Side-chain swaps in a minibinder against a glutaredoxin domain

The site on this glutaredoxin domain-containing protein from Bacillaceae posed a mixed chemical problem. Exposed hydrophobic side chains lay beside charged residues and loops with open backbone groups, so a binder had to cover greasy surface while replacing the hydrogen bonds that polar atoms made with water. All structures here were modeled, and every effect on binding was predicted from them rather than measured.

Target sequence: MIMNTKVVIYTAEGCSFCIKQKEWLDNHSIEYKEKKVEFEKNRQELLEKKVLGVPYTIIKIEDEPNEITVAGFKLNKLESLLLED

Starting binder sequence: GIRRKMRRVYRELRRRGVSSREIERLIEELIDLMERVGVKDVEFREYEGFILLYIYADEDDEDADFVILLLDSIEYVERALREALRILEERERQ

This is the structural model for those sequences.
């Protein structure tokens, strides 16, 4: 059972690492929202965050005031943040 | 290899009007660093308004590979190339 968390992933079509991360999330039954950078509003969000790479993941844990961010395809970090207590 | 592919990235940026002497310098510096740290391969994919640059580091598939967005802006391409350099330099020091 995952924690009470919200996961957002920024992706691009044809990005194999984005596909692999989504498959990992699916395999662990972790719900997420996908924001494709082909849409200008999503690119603008990344630019405001000074982020220039995908996949880029934002994790919001209930009662945590600051969001947690993961730049790139980093399964070990995602596992630590989403699967471990 | 990597040199030829990265020079194709620069040529495409130039065709899009997103080039400068600094971008050319950063691309050459990135090529040298990628060869020094043993990056296995690079690829790029073209989209309207930006390019995805895939950088495949050598050892494992899990934490080594990353993708950089090269937007149609000289400032943002410079920042993205510097970020790629920073990531690879940090890994070299690890």
């Amino acid at each position: 059972m995952i924690m009470n968390t919200k996961v957002v992933i920024y992706t691009a079509e044809g990005c194999s690492f984005c596909i692999k991360q989504k498959e990992w999330l699916d395999n662990h039954s972790i719900e997420y929202k996908e924001k494709k950078v082909e849409f200008e509003k999503n690119r603008q969000e990344l630019l405001e965050k000074k982020v220039l790479g995908v996949p880029y993941t934002i994790i919001k844990i209930e009662d945590e005031p600051n969001e947690i961010t993961v730049a790139g395809f980093k399964l070990n970090k995602l596992e630590s943040l989403l699967l471990e207590d | 290899g990597i040199r030829r592919k990265m020079r194709r990235v620069y040529r495409e940026l130039r065709r899009r009007g997103v080039s400068s002497r600094e971008i050319e310098r950063l691309i050459e510096e990135l090529i040298d660093l990628m060869e020094r740290v043993g990056v296995k391969d690079v690829e790029f994919r073209e989209y309207e308004g930006f390019i995805l640059l895939y950088i495949y580091a050598d050892e494992d598939d899990e934490d080594a590979d990353f993708v950089i967005l090269l937007l149609d802006s000289i400032e943002y391409v410079e920042r993205a190339l510097r970020e790629a350099l920073r990531i690879l330099e940090e890994r070299e020091r690890q």

In the 94-residue starting binder, strand 3 paired with the target backbone at L52 and V54, flanked by side chains from strands 1 and 2 and helix 3. Each trial was made on the running best and compared with it, and swaps were carried forward only where stated.

Trial 1 made Y47N/F50M. Binder Y47, on strand 1, had hydrogen-bonded to the backbone of target E13, and F50, on strand 2, had rested against target V37, E38 and R43. The pair was expected to hurt greatly. No reliable binding geometry emerged; the lost aromatic surface may have mattered, but neither swap was tested alone.

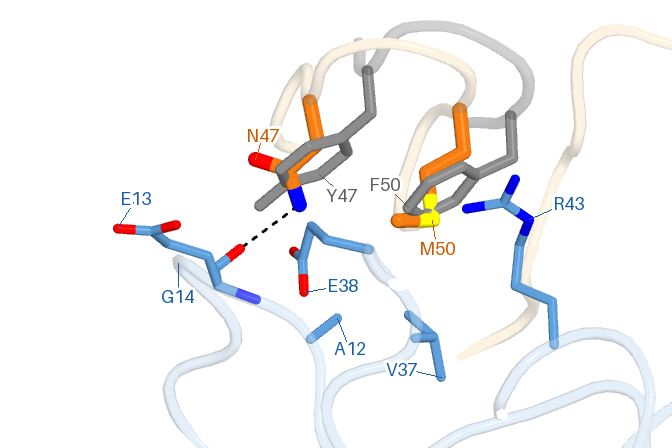
Y47N/F50M near target E13, V37, E38 and R43, with old side chains gray, new ones orange and target residues blue. Dashes in these pictures mark polar contacts in a single prediction; some don't hold up in repeat predictions, and the text doesn't count them.

Trial 2 made L52F on binder strand 2, where the leucine had touched target A12. This swap alone was expected to hurt severely. The binder could not be placed with confidence, perhaps because a rigid ring did not fit the space leucine had occupied.

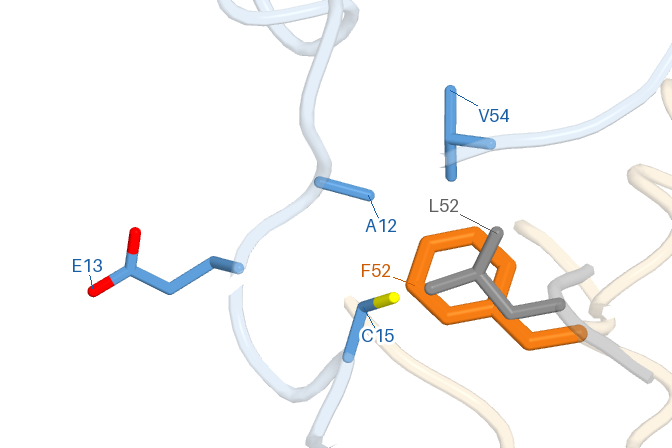
Binder L52F beside target A12, E13, C15 and V54.

Trial 3 combined V67L/Y76E/R79D. Binder V67, on strand 3, had contacted target F17 and V54 and paired with the latter's backbone; on helix 3, Y76 had met target L47, and R79 had lain near the like-charged target K50. The set was expected to hurt badly, and it gave no dependable pose. Any relief of repulsion was apparently outweighed, possibly by losing a strand-favoring valine.

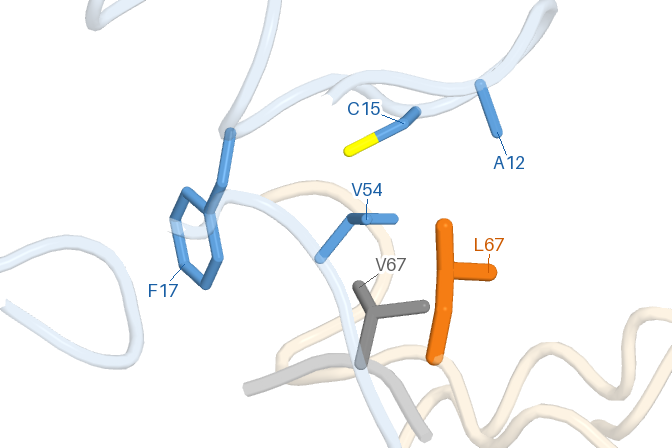
V67L among target A12, C15, F17 and V54.

Trial 4 made Y76D, replacing the helix 3 ring that had leaned on target L47. It was expected to help and became the running best. The aspartate only grazed target L47 and L52, but the binder shifted: D65 gained a hydrogen bond to target S16, V67 reached target A12 in place of binder L52, and L71 met target L52. The benefit probably came from this reseating.

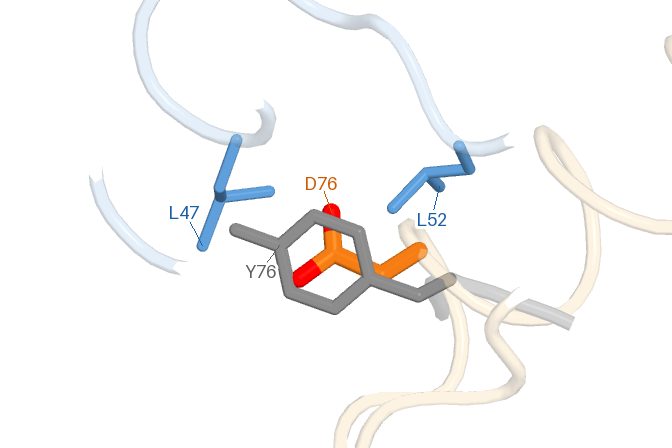
Y76D beside target L47 and L52.

Trial 5 made F50V/F66N. Binder F50 now lay against target R43, while F66, on strand 3, only brushed target C15 and V54. Together the swaps were expected to hurt greatly. With no credible pose to inspect, reduced cover of target R43 and a destabilized strand both remained possible causes.

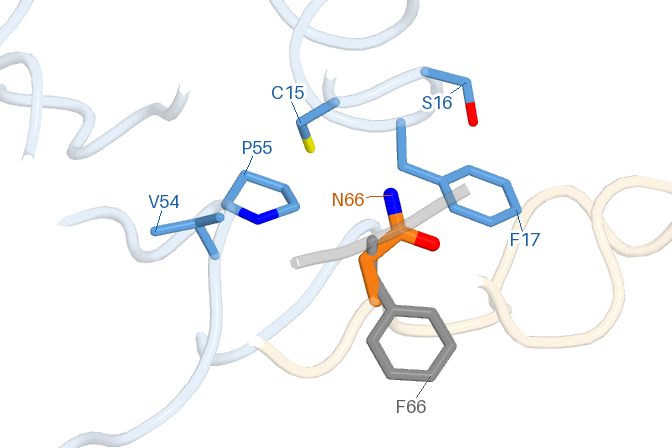
F66N near target C15, F17 and V54.

Trial 6 introduced D63Y/D76N/A80L. Binder D63, on strand 3, had contacted target G14, S16 and I19; on helix 3, D76 had skimmed target L47 and L52, and A80 had sat against target L52. The combination was expected to hurt severely. Its placement was uncertain, though added bulk at positions 63 and 80 could have crowded the interface.

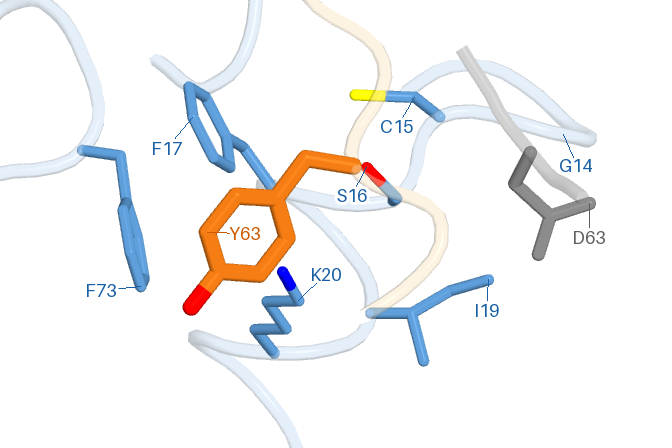
D63Y, with the variant laid onto the earlier pose, near target G14, S16, I19 and K20.

Trial 7 made S19A/L33V/D65N. Binder S19, in a loop, and L33, on helix 2, had no lasting target contact, whereas D65, on strand 3, had hydrogen-bonded to target S16 and both touched and backbone-paired with target F17. These swaps were expected to help, and all three entered the running best. N65 kept the pairing, bonded to the backbones of target G14 and S16, and rested on target C15. An amide can donate hydrogen bonds that a carboxylate cannot, a plausible explanation, although D65N was not isolated.

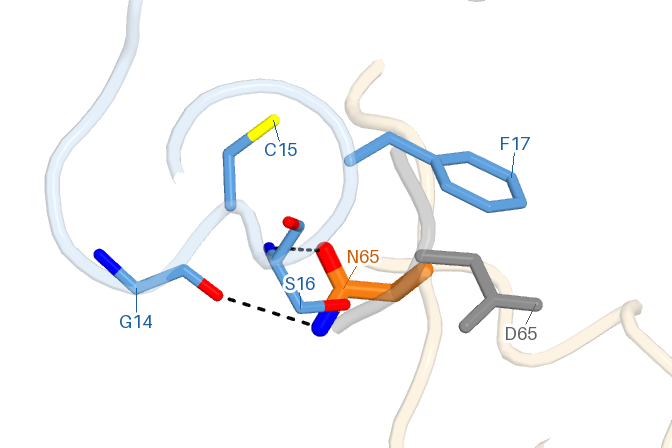
D65N against target G14, C15, S16 and F17.

Trial 8 made R45L/F66I. Binder R45, on strand 1, had lightly touched target E13 and G14, as F66 had target F17 and V54. The pair was expected to hurt substantially. L45 grazed target G14, I66 held no contact, and the binder moved, with Y47 replacing Y54 as the partner of the target E13 backbone. Marginal residues may thus have helped position the sheet.

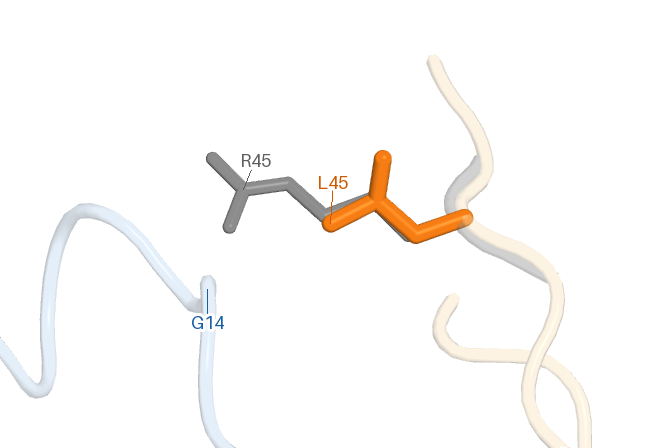
R45L near target G14, with the old binder laid onto the new pose.

In trial 9, F50K/F66Y altered the binder ring lying on target R43 and the one brushing target F17 and V54. This was expected to hurt greatly, and no trustworthy complex resulted. Lysine beside target R43 could have been repelled, although its effect could not be separated from the tyrosine's.

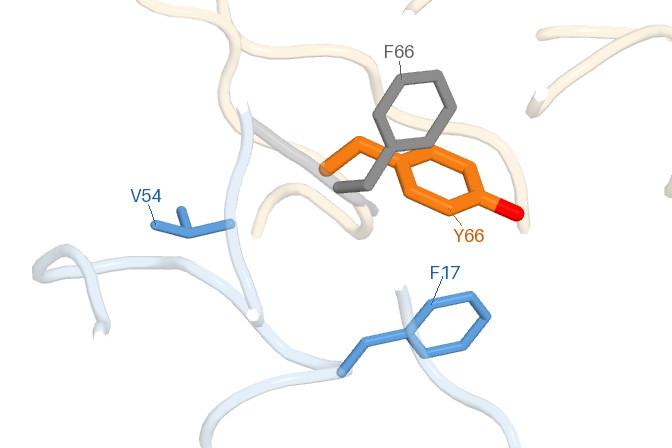
F66Y near target F17 and V54.

Trial 10 made F66Y/E83Q. Binder F66 had only skirted target F17 and V54, while E83, on helix 3, had touched target L52 and bonded to the backbones of target L52 and G53. The swaps were expected to hurt badly. Y66 settled against target F17, but Q83 kept only the bond to target L52, and binder N65 lost its pairing with target F17. The added packing apparently did not repay the lost hydrogen bonds.

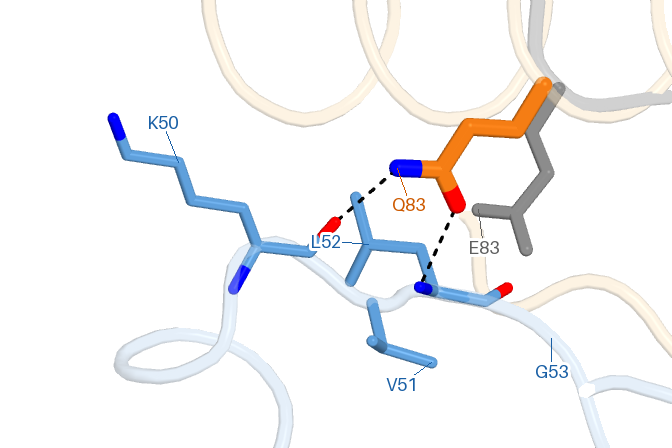
E83Q beside target K50, V51, L52 and G53.

Trial 11 tested L69F on strand 3, where the leucine had nestled among target V37, R43 and L52 while pairing with that L52's backbone. The swap was expected to hurt severely. F69 kept the pairing but exchanged target R43 for L46, and the binder shifted, gaining contacts with target C15 and F17 but losing the salt bridge from its D61 to target K20. The larger ring probably pushed the sheet out of position.

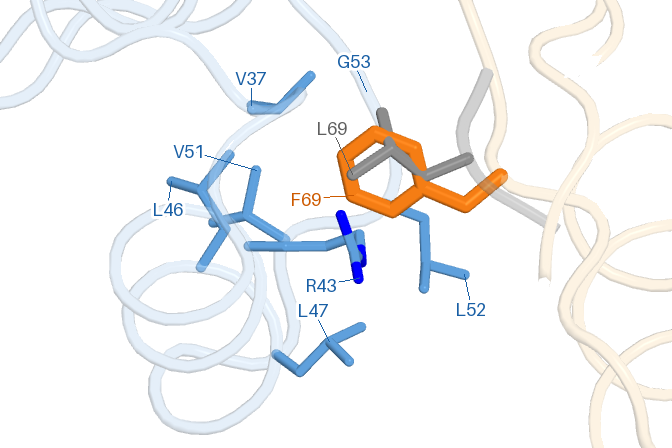
L69F among target V37, R43, L46 and L52.

Trial 12 made N65D/L70I on strand 3. Binder N65 had engaged target G14 through F17, and L70 had no persistent partner. The pair was expected to hurt greatly. D65 merely rested against target F17, and I70 stayed out of contact. The vanished hydrogen bonds supported the reading of trial 7, although L70I may have contributed.

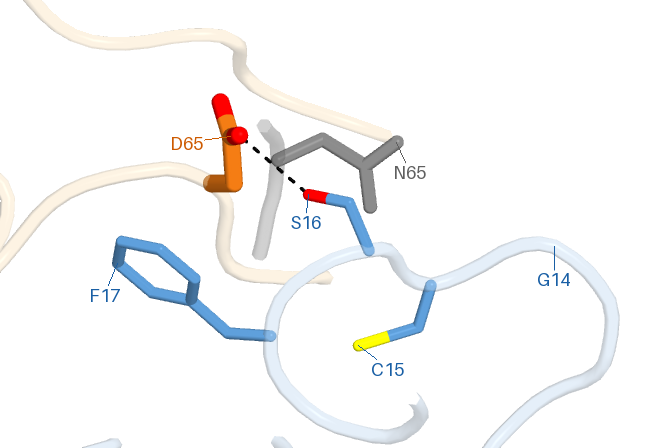
N65D against target G14, C15, S16 and F17.

Trial 13 made D76G, removing a helix 3 side chain that by then lay against target L47. It was expected to hurt considerably. Glycine barely reached target L52, and binder L52 and V67 lost their contacts with target V37 and A12, respectively. Smaller was therefore not simply better here; glycine may have loosened the helix as well as surrendering contact.

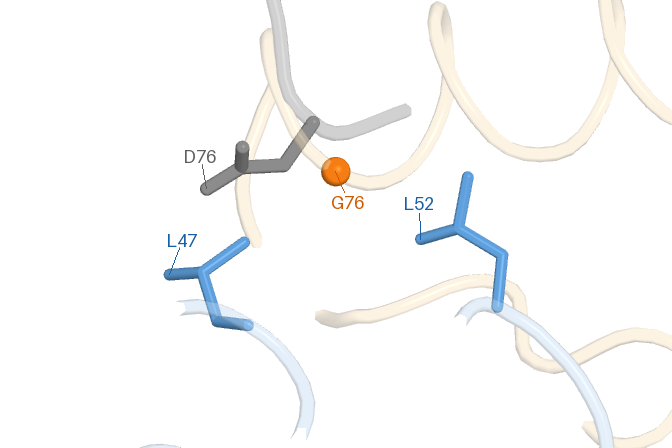
D76G beside target L47 and L52.

Trial 14 combined Y54F/N65I/D76Y. Binder Y54, on strand 2, had touched target E13 and G14 and bonded to the E13 backbone; N65 had held target G14 through F17, and D76 had met target L47. The set was expected to hurt severely. No pose was convincing, plausibly because side-chain hydrogen bonding was removed at positions 54 and 65 while trial 4 was reversed.

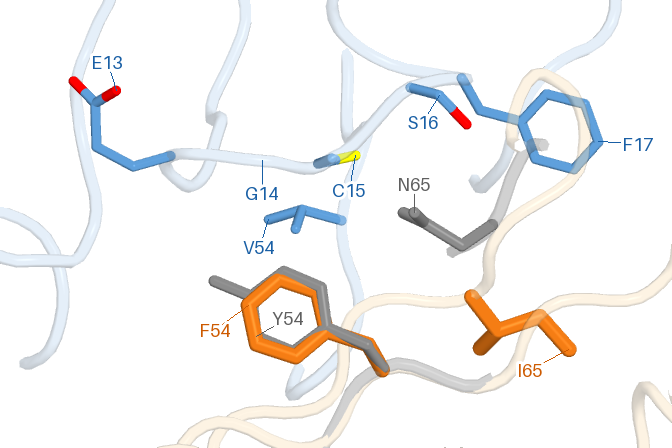
Y54F/N65I, with the variant laid onto the earlier pose, near target E13 through F17.

Trial 15 made Y54K/L69H, changing the binder tyrosine at target E13 and G14 and the leucine among target V37, R43 and L52. These swaps were expected to hurt badly and left the binding mode unresolved. Histidine may have been too polar for the leucine's niche, and flexible lysine a poor substitute for the ring.

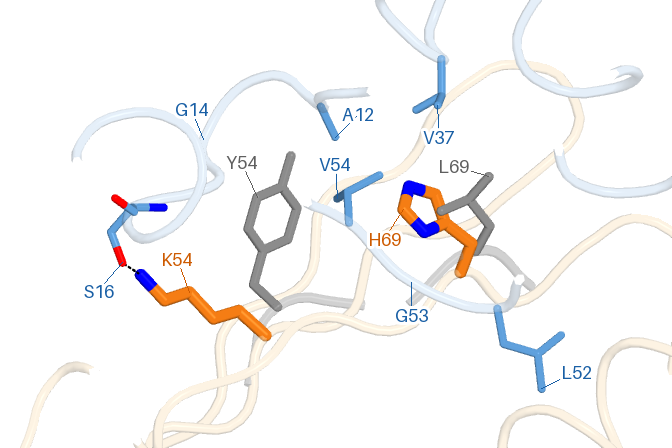
Y54K/L69H near target A12, G14, V37 and L52.

Trial 16 made E24R/A57L/L71G. Binder E24, on helix 2, and A57, on strand 2, lacked stable target contacts, while loop residue L71 had covered target L47 and L52. The combination was expected to hurt greatly. None of the new residues held a contact, and the binder shifted, bringing F50 onto target V37 and E38 but breaking the bridge to target K20. Uncovering the target leucines was a likely contributor.

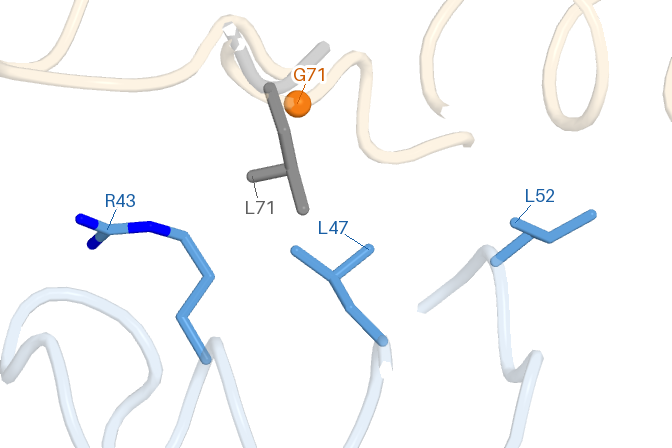
L71G near target R43, L47 and L52.

Trial 17 introduced F50H/L71Y/R79K. Binder F50 had contacted target R43, L71 target L47 and L52, and R79 target K50 and L52. Together they were expected to hurt severely. The model gave no firm placement; more polar rings at positions 50 and 71 may have suited this largely hydrophobic patch poorly.

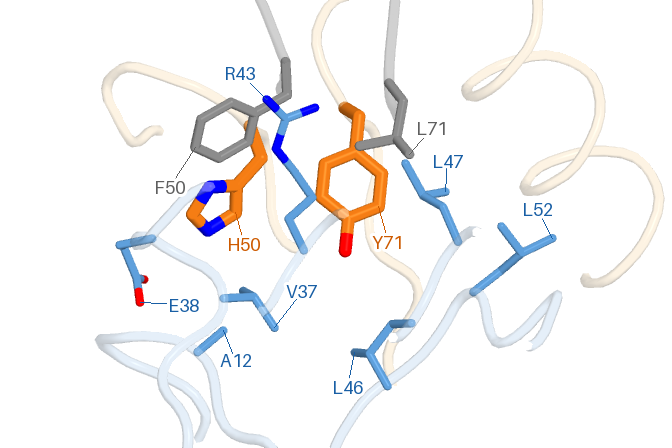
F50H/L71Y near target V37, R43, L47 and L52.

Trial 18 made D58E/N65I/A80E. Binder D58, on strand 2, had grazed target F17, N65 had bonded to target G14, S16 and F17, and A80 had abutted target L52. The swaps were expected to hurt greatly, and no reliable pose was found. Losing the amide and pressing a charge against leucine were both plausible penalties.

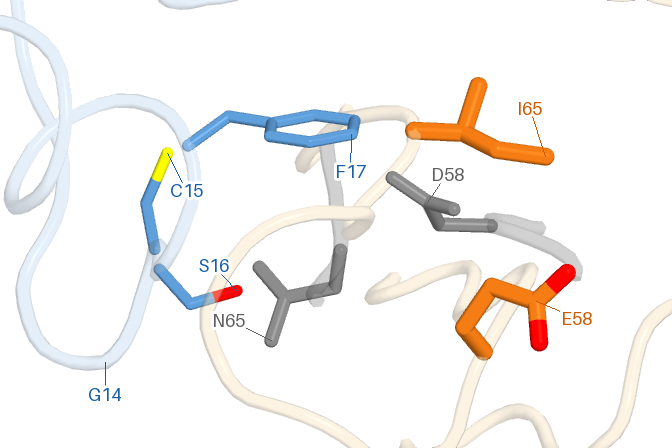
D58E/N65I, with the variant laid onto the earlier pose, near target G14 through F17.

Trial 19 made A57F/D63M. Binder A57, on strand 2, had no regular target contact, and D63, on strand 3, had bonded through its backbone to target S16. The pair was expected to help greatly and became the running best. F57 only brushed target F17, as M63 did target S16, while binder E59 gained contact with target F17 and E62 replaced D61 in the salt bridge to target K20. These modest changes did not explain the size of the gain, and neither swap could be credited alone.

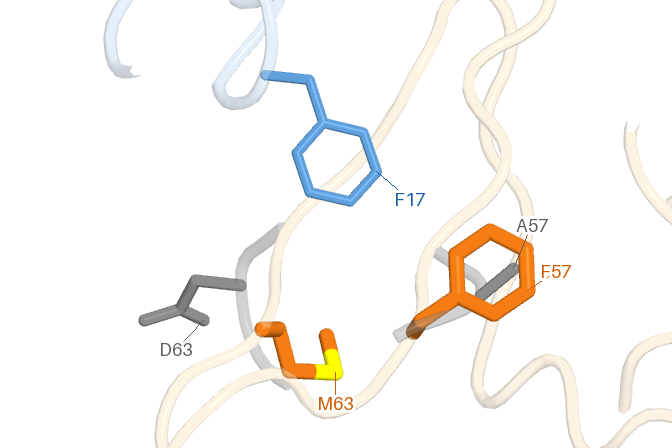
A57F/D63M near target F17.

The best design overall carried S19A/L33V/A57F/D63M/D65N/Y76D. Its interface was modeled with confidence, and it was predicted to bind far better than the start.

Final binder sequence: GIRRKMRRVYRELRRRGVASREIERLIEELIDVMERVGVKDVEFREYEGFILLYIYFDEDDEMANFVILLLDSIEDVERALREALRILEERERQ

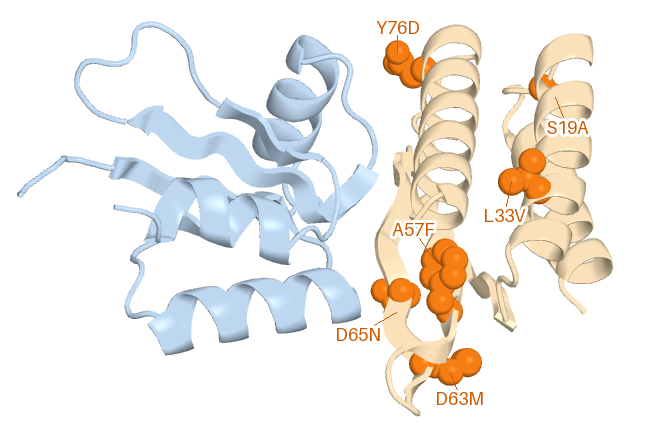
The whole final complex, with the target pale blue, the binder pale orange and side chains that differ from the start as orange spheres.

The predictions favored a binder whose strand 3 paired with the target backbone, through N65 at target F17, V67 at target V54 and L69 at target L52. Position 65 suited an amide able to bond to the backbones of target G14 and S16, while positions 67, 69 and 71 suited moderate aliphatic side chains against target A12, V37, L47, L52 and V54. On strand 2, the favored residues were leucine at 52 against target V37, phenylalanine at 50 over target R43, and tyrosine at 54 bonding to the target E13 backbone. Helix 3 did best with aspartate at 76, a small alanine at 80 and glutamate at 83 reaching the backbones of target L52 and G53. Binder E62 and E90 supplied opposite charges for target K20 and K74, and F57 and M63 were favored as a pair.

Single swaps argued against phenylalanine at binder positions 52 and 69 and against tyrosine or glycine at 76. Less directly, combined swaps argued against removing the amide at 65, giving up the rings at 50 and 54, replacing F66, or putting glycine or polar side chains where binder leucines covered the target's hydrophobic surface.